We start with a minibinder of 93 residues, set against a Maritimibacter protein annotated as a transferrin-binding protein B C-lobe/N-lobe beta barrel domain-containing protein.

The target, possibly one domain of that protein: MKLKLSGLLVTALALSACATSTTGVTTTTTTTTTTTSGSGSVTTTSSEVVLFDSRELPNAEARRTLAWSNVEFGAVNDTTLGGVDFVVGTQRETARGYTGVRAGTDIGVTVATGTATYTTDYTVLQLDNLTSDGTNLSGDLIRDSGQIVLTADFDTGGLTGTDKDLVVAGTIAGDNLGGAVTYRSTAGILGGNIGDKGVAGAFHGSGADTVFAGGFIGPQD

The starting binder: MRSGIDSLEEPGQPNYESRSGNKFFVLQVPTDSDEIVLAAVRATPAGDARLLVARIDEDNNVTWDSVPLEGLDPDELDADKFLELAEDFLAAQ

A model of the two together, with the target as the first chain:
């Protein structure tokens, strides 16, 4: 069931306290409402799910990326559940990636015990082999998509799976998903939500000469 | 890598904190091999915490283990303490 598409008037998800660092992930705890922007104290009345700063990705991406180069946007979507949006790009000698679970994504209710699998579609965007000419970065764009089956153990709190170069090593707390991924042997941070309808994960990471961002979404089997 | 992915910027700073207040910390444990070892601490607002360790081999096979952490104060978790927790777990295998 799609939650009230009213989210349309909102492309502006609430911007929570966006504390960004060029060395890594914004660790902003983002709480968004259906239509609110502002601080990270925003209260929501829907099943909105936020990983980093979901208000940055859909429409705020355009404003944040105005000075970026090498910009590539991506998304994974599920007709019933929702989606995950992500972007990579460069600004001068900095490479960045943002990712977030789309507002209104509905993974259902918390699963308390047992095991389950989720058949998900994923996409990863990576800027790789980044080199500087003294002013700007350049590198190779990789866009990689596939299907990854994730196994959840709700008794121990793990979510794992592998497809090609993507490895998911997630952790579960209620309907919240955290933990890590690796993509082509570079580690990244994962966040998102998991429930009886499905799972949605948003991830990004960086290494010496690379940045990646991506997501996965799919139903519980 | 001695330090975790992003949890090393400041003590007690999670890599991700959910709207419900669950805190997630991630650390890549340095190894001399091609194996990637990732450790995670997840702590709920109610004080329930777990350490989770993933080993990812050269073929991307993942082994994942989880243990409860008693008495963890997530606000005091720094890179040295986090690495100690992960290495103690690995040594007890």
């Amino acid at each position: 069931m799609k939650l009230k598409l009213s989210g349309l008037l909102v492309t502006a998800l609430a911007l929570s306290a966006c504390a960004t660092s060029t060395t890594g992930v914004t660790t902003t705890t983002t709480t968004t409402t259906t239509t609110t922007s502002g601080s990270g104290s925003v209260t929501t009345t829907s099943s909105e799910v936020v990983l980093f700063d979901s208000r940055e990705l859909p429409n705020a991406e355009a404003r944040r990326t105005l000075a970026w180069s090498n910009v590539e946007f991506g998304a994974v979507n599920d007709t019933t559940l929702g989606g995950v949006d992500f972007v990579v790009g460069t600004q001068r000698e900095t490479a960045r990636g943002y990712t977030g679970v789309r507002a209104g994504t509905d993974i259902g209710v918390t699963v308390a015990t047992g095991t389950a699998t989720y058949t998900t579609d994923y996409t990863v965007l990576q800027l790789d082999n980044l080199t500087s000419d003294g002013t700007n970065l350049s590198g190779d764009l990789i866009r990689d998509s596939g299907q990854i089956v994730l196994t959840a153990d709700f008794d121990t709190g793990g979510l794992t799976g592998t497809d090609k170069d993507l490895v998911v090593a997630g952790t579960i707390a209620g309907d919240n998903l955290g933990g890590a991924v690796t993509y082509r042997s570079t580690a990244g941070i994962l966040g998102g939500n998991i429930g009886d309808k499905g799972v949605a994960g948003a991830f990004h990471g960086s290494g010496a000469d690379t940045v990646f961002a991506g997501g996965f979404i799919g139903p519980q089997d | 890598m001695r330090s975790g992915i992003d949890s090393l910027e400041e003590p007690g700073q999670p890599n991700y904190e959910s709207r419900s207040g669950n805190k997630f910390f991630v650390l890549q444990v340095p190894t001399d091999s091609d194996e990637i070892v990732l450790a995670a601490v997840r702590a709920t607002p109610a004080g329930d915490a777990r350490l989770l360790v993933a080993r990812i081999d050269e073929d991307n096979n993942v082994t994942w283990d989880s243990v409860p952490l008693e008495g963890l104060d997530p606000d005091e978790l720094d890179a040295d303490k986090f690495l100690e927790l992960a290495e103690d777990f690995l040594a007890a295998q």

The binder lays five strands across a target surface made mostly of strands and rich in glycine, alanine and threonine. Its second strand sets Phe24 against the target between Thr171 and Gly178, while its fourth and fifth strands cover the target's Thr156, Val167 and Ala169. Every structure and outcome here is computed, so take each as a plausible estimate rather than a measurement.

## Design 1: I56A

Swaps always refer to the binder, and each is made on the working design, our best so far. I56A shortens an isoleucine on the fourth strand that rests against the target's Val167. This is predicted to diminish binding sharply, and the binder can no longer be placed reliably. Alanine probably leaves a hollow where a branched hydrophobic side chain is needed. We keep Ile56.

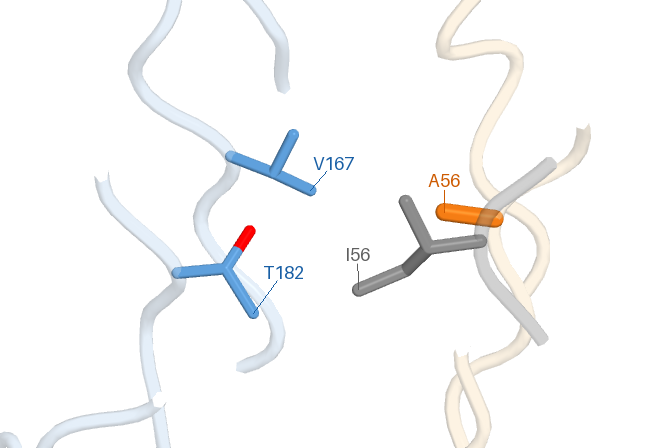
I56A, overlaid on the earlier pose, with the old side chain gray, the new one orange and the target's Val167 and Thr182 blue. Dashes in these pictures mark polar contacts in a single prediction; the discussion ignores those that don't recur across predictions.

## Design 2: Q13K

Q13K puts a positive charge in a loop, where glutamine has no lasting contact with the target. The swap is predicted to boost binding. Lysine finds no lasting partner either, so the contacts don't explain the gain. Lys13 joins the working design.

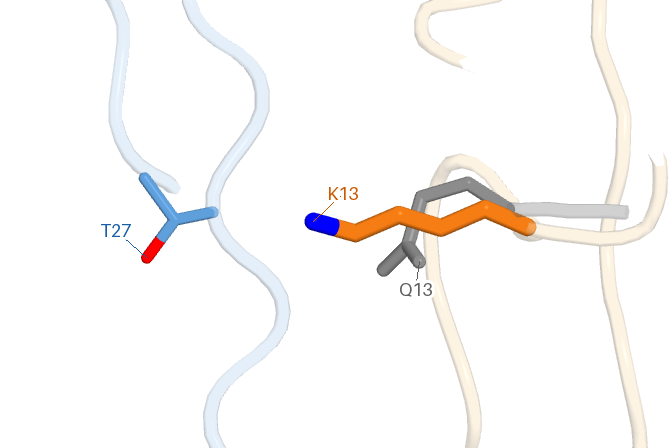
Q13K, shown with the target's Thr27.

## Design 3: E17D/R50E

On the binder's first strand, Glu17 hydrogen-bonds through its backbone to the target's Thr26. On the fourth, Arg50 leans on the target's Thr156 and bonds to its backbone. Together, E17D/R50E is predicted to diminish binding greatly.

Asp17 has no regular partner, Glu50 only grazes Thr156, and the binder's Ser66 lets go of that threonine too, although its Arg42 gains hydrogen bonds. Glutamate cannot donate to a backbone carbonyl as arginine can, which may matter, but either swap could be responsible. Neither stays.

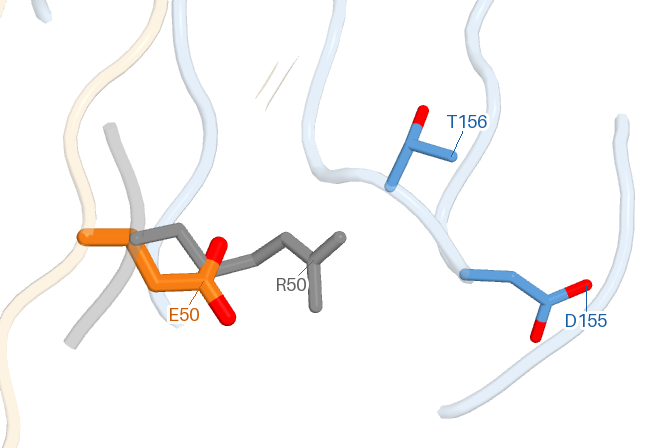
R50E beside the target's Asp155 and Thr156.

## Design 4: I5V

I5V trims a carbon from a loop residue that lies against the target's Ala187 and Ile189. Predicted binding is essentially unchanged. Val5 keeps only Ile189, while the binder's Gly4 gains a backbone-to-backbone hydrogen bond with the target's Ser206, perhaps offsetting the loss. The working design retains Ile5.

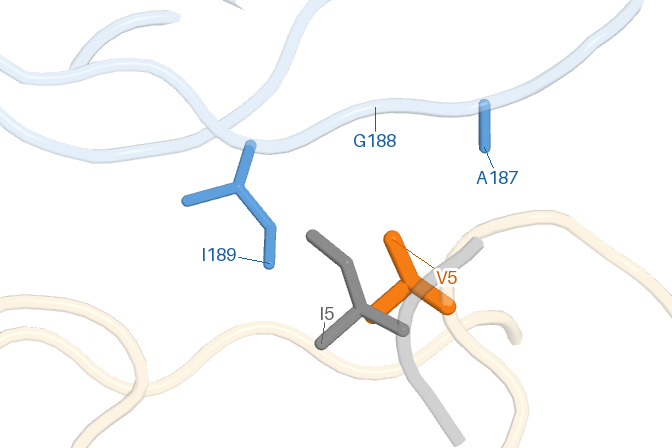
I5V with the target's Ala187, Gly188 and Ile189.

## Design 5: I5T/R42N

Now I5T/R42N makes that same loop residue polar and shortens Arg42, on the third strand, which touches the target's Thr171 and bonds to the backbone of Ile172. The pair is predicted to diminish binding substantially.

Asn42 preserves the bond but not the packing, and Thr5 merely brushes the target's Thr33. The binder shifts, and its Phe24 also leaves Thr171. Lost nonpolar contact at either swapped position is a plausible cause, and we drop both swaps.

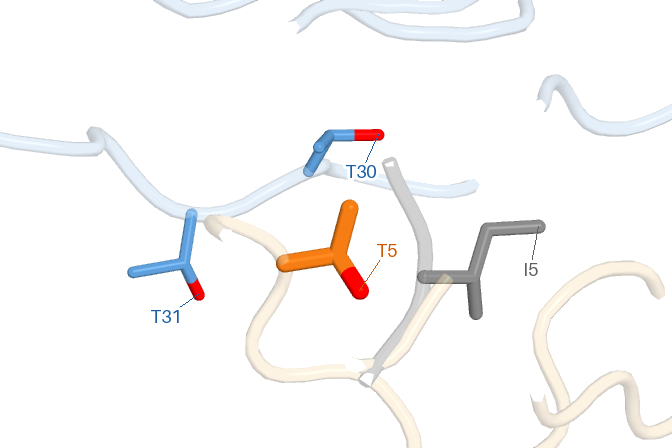
I5T near the target's Thr30 and Thr31, with the old binder overlaid on the new pose.

## Design 6: Y16L/S66L

The binder's Tyr16, on the first strand, meets the target's Thr26, Leu51 and Gly191. Its Ser66, on the fifth, touches the target's Thr156 and bonds to its backbone. Y16L/S66L leaves predicted binding about level.

In a shifted pose, Leu16 finds the target's Ile189, and Leu66 stays against Thr156 without the hydrogen bond. This looks like an even trade of contacts, and neither leucine is kept.

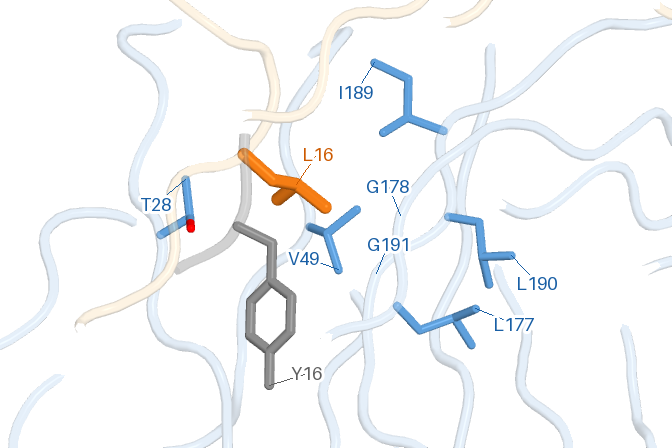
Y16L among target residues including Thr28, Ile189 and Gly191.

## Design 7: P14D/I36L

P14D/I36L replaces a loop proline with no persistent target contact and a third-strand isoleucine that sits on the target's Thr182 and Ser185. The combination is predicted to diminish binding severely.

No dependable pose emerges, so we have no new contacts to read. Leucine lacks the beta branching that suits isoleucine to a strand, and aspartate adds charge and flexibility to the loop. Either might be the trouble, and both are set aside.

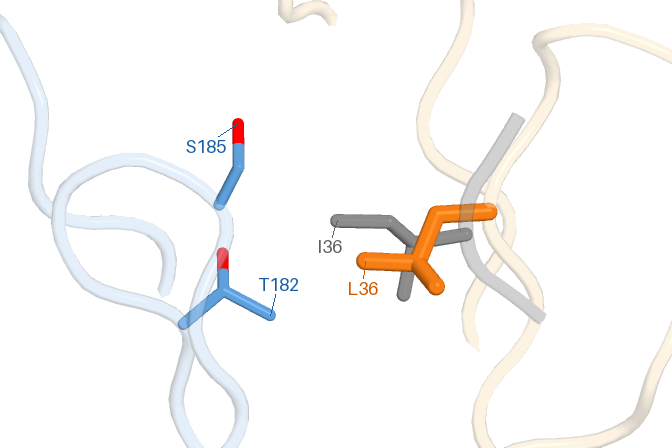
I36L, overlaid on the earlier pose, with the target's Thr182 and Ser185.

## Design 8: P14A

P14A changes that same proline alone. Here the prediction is for little change in binding. Ala14 just skims the target's Thr29, so the proline ring itself seems dispensable. That points to the aspartate, the leucine or their combination in the previous design. With nothing gained, Pro14 stays.

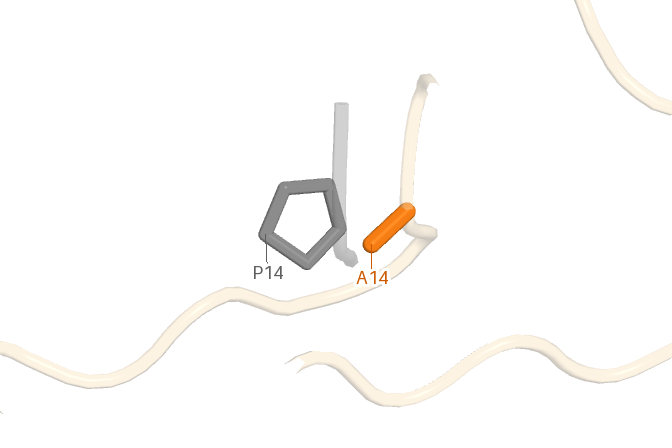
P14A, with no target residue near enough to draw.

## Design 9: A54E/N60A

On the binder's fourth strand, Ala54 hardly reaches the target's Ala169. On the fifth, Asn60 rests on the target's Val167, bonds to the backbone of Lys164, and uses its own backbone to bond to Thr162. A54E/N60A is predicted to diminish binding by a wide margin.

Ala60 keeps only the Thr162 bond. Glu54 now presses on Ala169, and the binder shifts, its Trp64 losing that alanine. The cost may come from removing asparagine's amide, from crowding a charge against a nonpolar spot, or both. We keep neither.

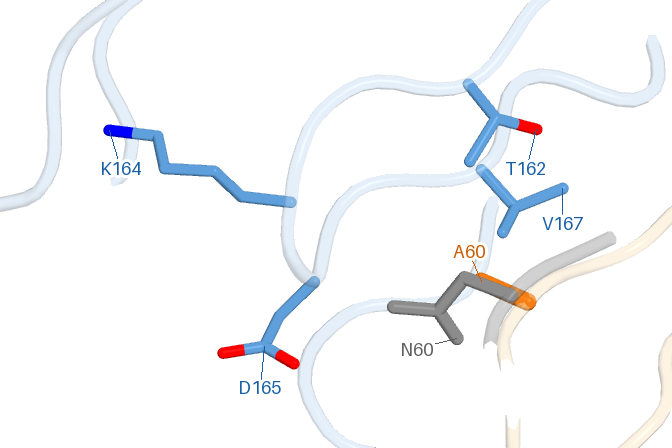
N60A with the target's Thr162, Lys164, Asp165 and Val167.

## Design 10: N15H/L52F

The binder's Asn15, on the first strand, touches the target's Ile189 and bonds through its backbone to Thr28. Its Leu52, on the fourth, lies on the target's Thr171. Making N15H/L52F is predicted to boost binding.

His15 holds only Ile189, while Phe52 spreads over the target's Thr156, Gly157 and Thr171, and the binder's Arg42 settles against Ile172 and Ala173. Glycine leaves backbone exposed for a flat ring to cover, a plausible reason, though the swaps aren't tested separately. Notice that the binder's Arg50 and Ser66 lose their hydrogen bonds to Thr156, so those seem optional. Both swaps enter the working design.

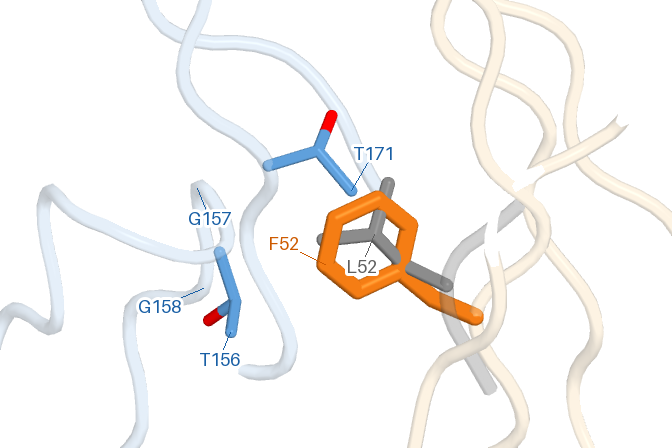
L52F with the target's Thr156, Gly157, Gly158 and Thr171.

## Design 11: V26I/W64M

Val26, on the binder's second strand, contacts the target's Gly179 and Ala180. Trp64, on the fifth, covers the target's Gly158, Thr160 and Ala169 through Thr171, bonding to the backbone of Gly170. V26I/W64M is predicted to boost binding, and we carry both forward.

Ile26 keeps valine's partners, while Met64 touches just Thr160 and Ala169. The binder resettles, bringing its Val62 onto Thr160 and giving up some contacts elsewhere. Isoleucine may fill its space more fully, or flexible methionine may ease the fit, but the contacts alone don't account for the gain.

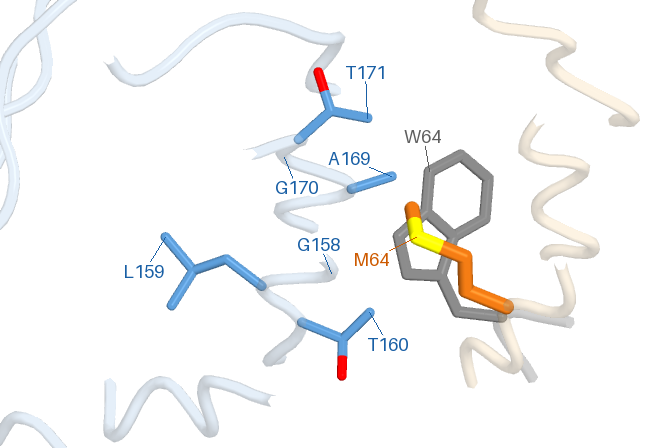
W64M with target residues including Thr160, Ala169 and Gly170.

## Design 12: E17D/I36Q

The binder's Glu17 now pairs backbone to backbone with the target's Val25, and its Ile36 still sits on Thr182 and Ser185. E17D/I36Q is predicted to diminish binding steeply.

The pose moves, and Asp17 bonds to the target's Asn176 while the binder's Ser18 loses its hold there. Gln36 bonds to the backbone of Ser185 but leaves Thr182. Aspartate favors strands poorly, and glutamine gives up branched hydrophobic bulk, so the new hydrogen bonds probably cannot repay what is disturbed. Both swaps are discarded.

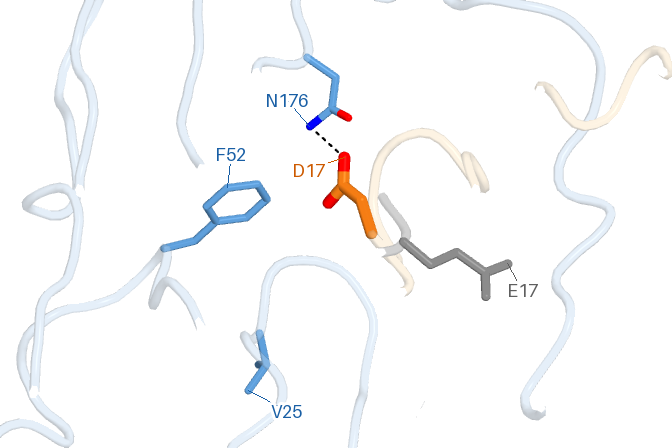
E17D with the target's Val25, Phe52 and Asn176.

## Design 13: R19S/V62T

R19S/V62T alters a loop arginine lying against the target's Thr23 and a fifth-strand valine touching its Thr160 and Val167. Binding is predicted to hold roughly steady.

The binder shifts, Ser19 has no stable partner, and Thr62 retains only Val167. Threonine shares valine's branched shape, which may explain the tolerance. The working design stays as it is.

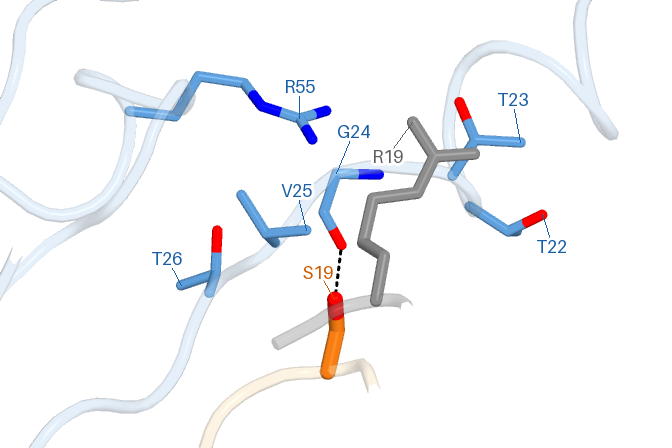
R19S with the target's Thr22 through Thr26 and Arg55.

## Design 14: Y16L/M64Y

At this point the binder's Tyr16 touches the target's Val25 and Gly191, and its Met64 touches Thr160 and Ala169. Y16L/M64Y makes no appreciable difference to predicted binding.

Leu16 again moves to the target's Ile189. Tyr64 adds contact with Gly158 and restores the bond to the Gly170 backbone, but in the altered pose the binder's Asn60 loses Thr162 and its Val62 loses Thr160. Gains and losses may cancel, and a ring still seems acceptable at position 64. Neither swap is adopted.

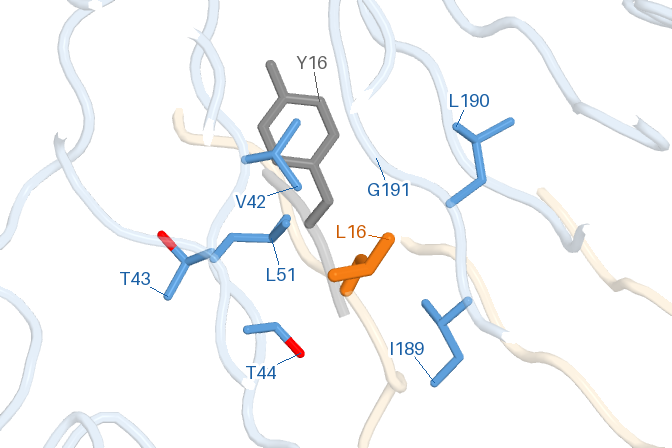
Y16L with target residues including Leu51, Ile189 and Gly191.

## Design 15: M1G/R19N

M1G/R19N removes the opening methionine side chain, which rests on the target's Ala208, and replaces the arginine beside its Thr23. Predicted binding stays much the same.

Gly1 makes no lasting contact. As the pose adjusts, Asn19 hydrogen-bonds to the target's Thr26 and Thr27. Such bonds may simply replace ones with water, and we leave both swaps behind.

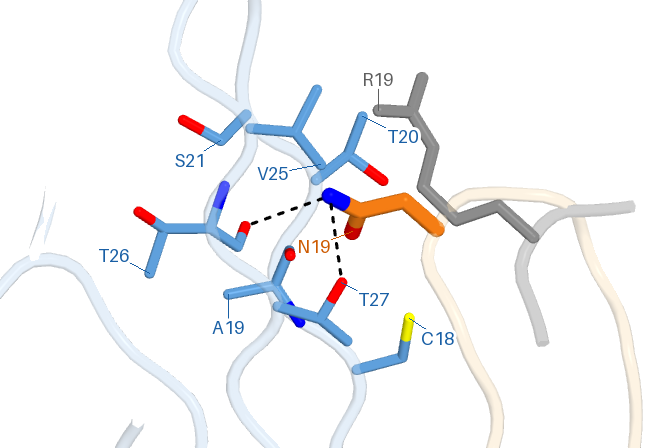
R19N with target residues including Val25, Thr26 and Thr27.

## What the predictions favor

The best overall is design 11, carrying Q13K/N15H/V26I/L52F/W64M. Together these swaps are predicted to boost binding greatly over the start, with a confidently modelled interface.

Its sequence: MRSGIDSLEEPGKPHYESRSGNKFFILQVPTDSDEIVLAAVRATPAGDARLFVARIDEDNNVTMDSVPLEGLDPDELDADKFLELAEDFLAAQ

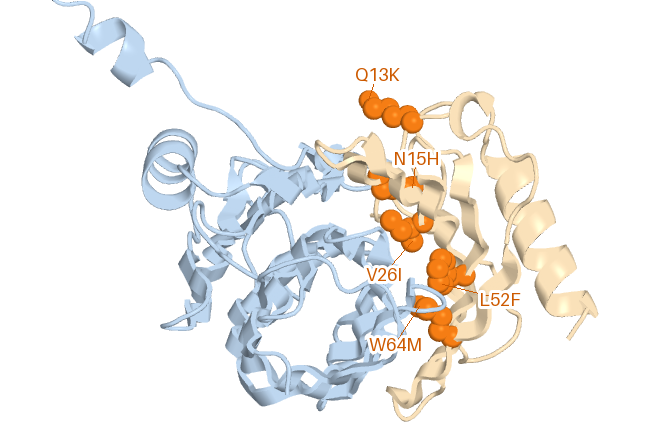
The final complex, with the target pale blue, the binder pale orange and side chains that differ from the start as orange spheres.

So what does this target want? The predictions favor a sheet that covers its small residues with substantial hydrophobic side chains. The binder's Ile56, on the target's Val167 and Thr182, has the clearest support. Phe52 over the target's Gly157 and Ile26 over its Gly179 fit the pattern, as does Met64 on its Ala169, though each arrives with another swap. The binder's Phe24 and Ile36 extend that surface, the former never varied and the latter never varied alone.

Around it, the favored design uses small polar side chains: the binder's Ser18 and Asn22 bond to the target's Asn176, and its Asn60 to the backbone of Lys164. Its longer Arg42 reaches the backbone of the target's Ile172. Lys13 is favored without an evident contact, while binder positions 1, 16, 19, 62 and 66 tolerate the swaps tried.

The predictions argue against shrinking Ile56 to alanine. With the caution that paired swaps demand, they also discourage aspartate at 14 or 17, glutamate at 50 or 54, threonine at 5, and replacing Ile36, Arg42 or Asn60. Above all, they favor preserving the hydrophobic fit over simply collecting hydrogen bonds.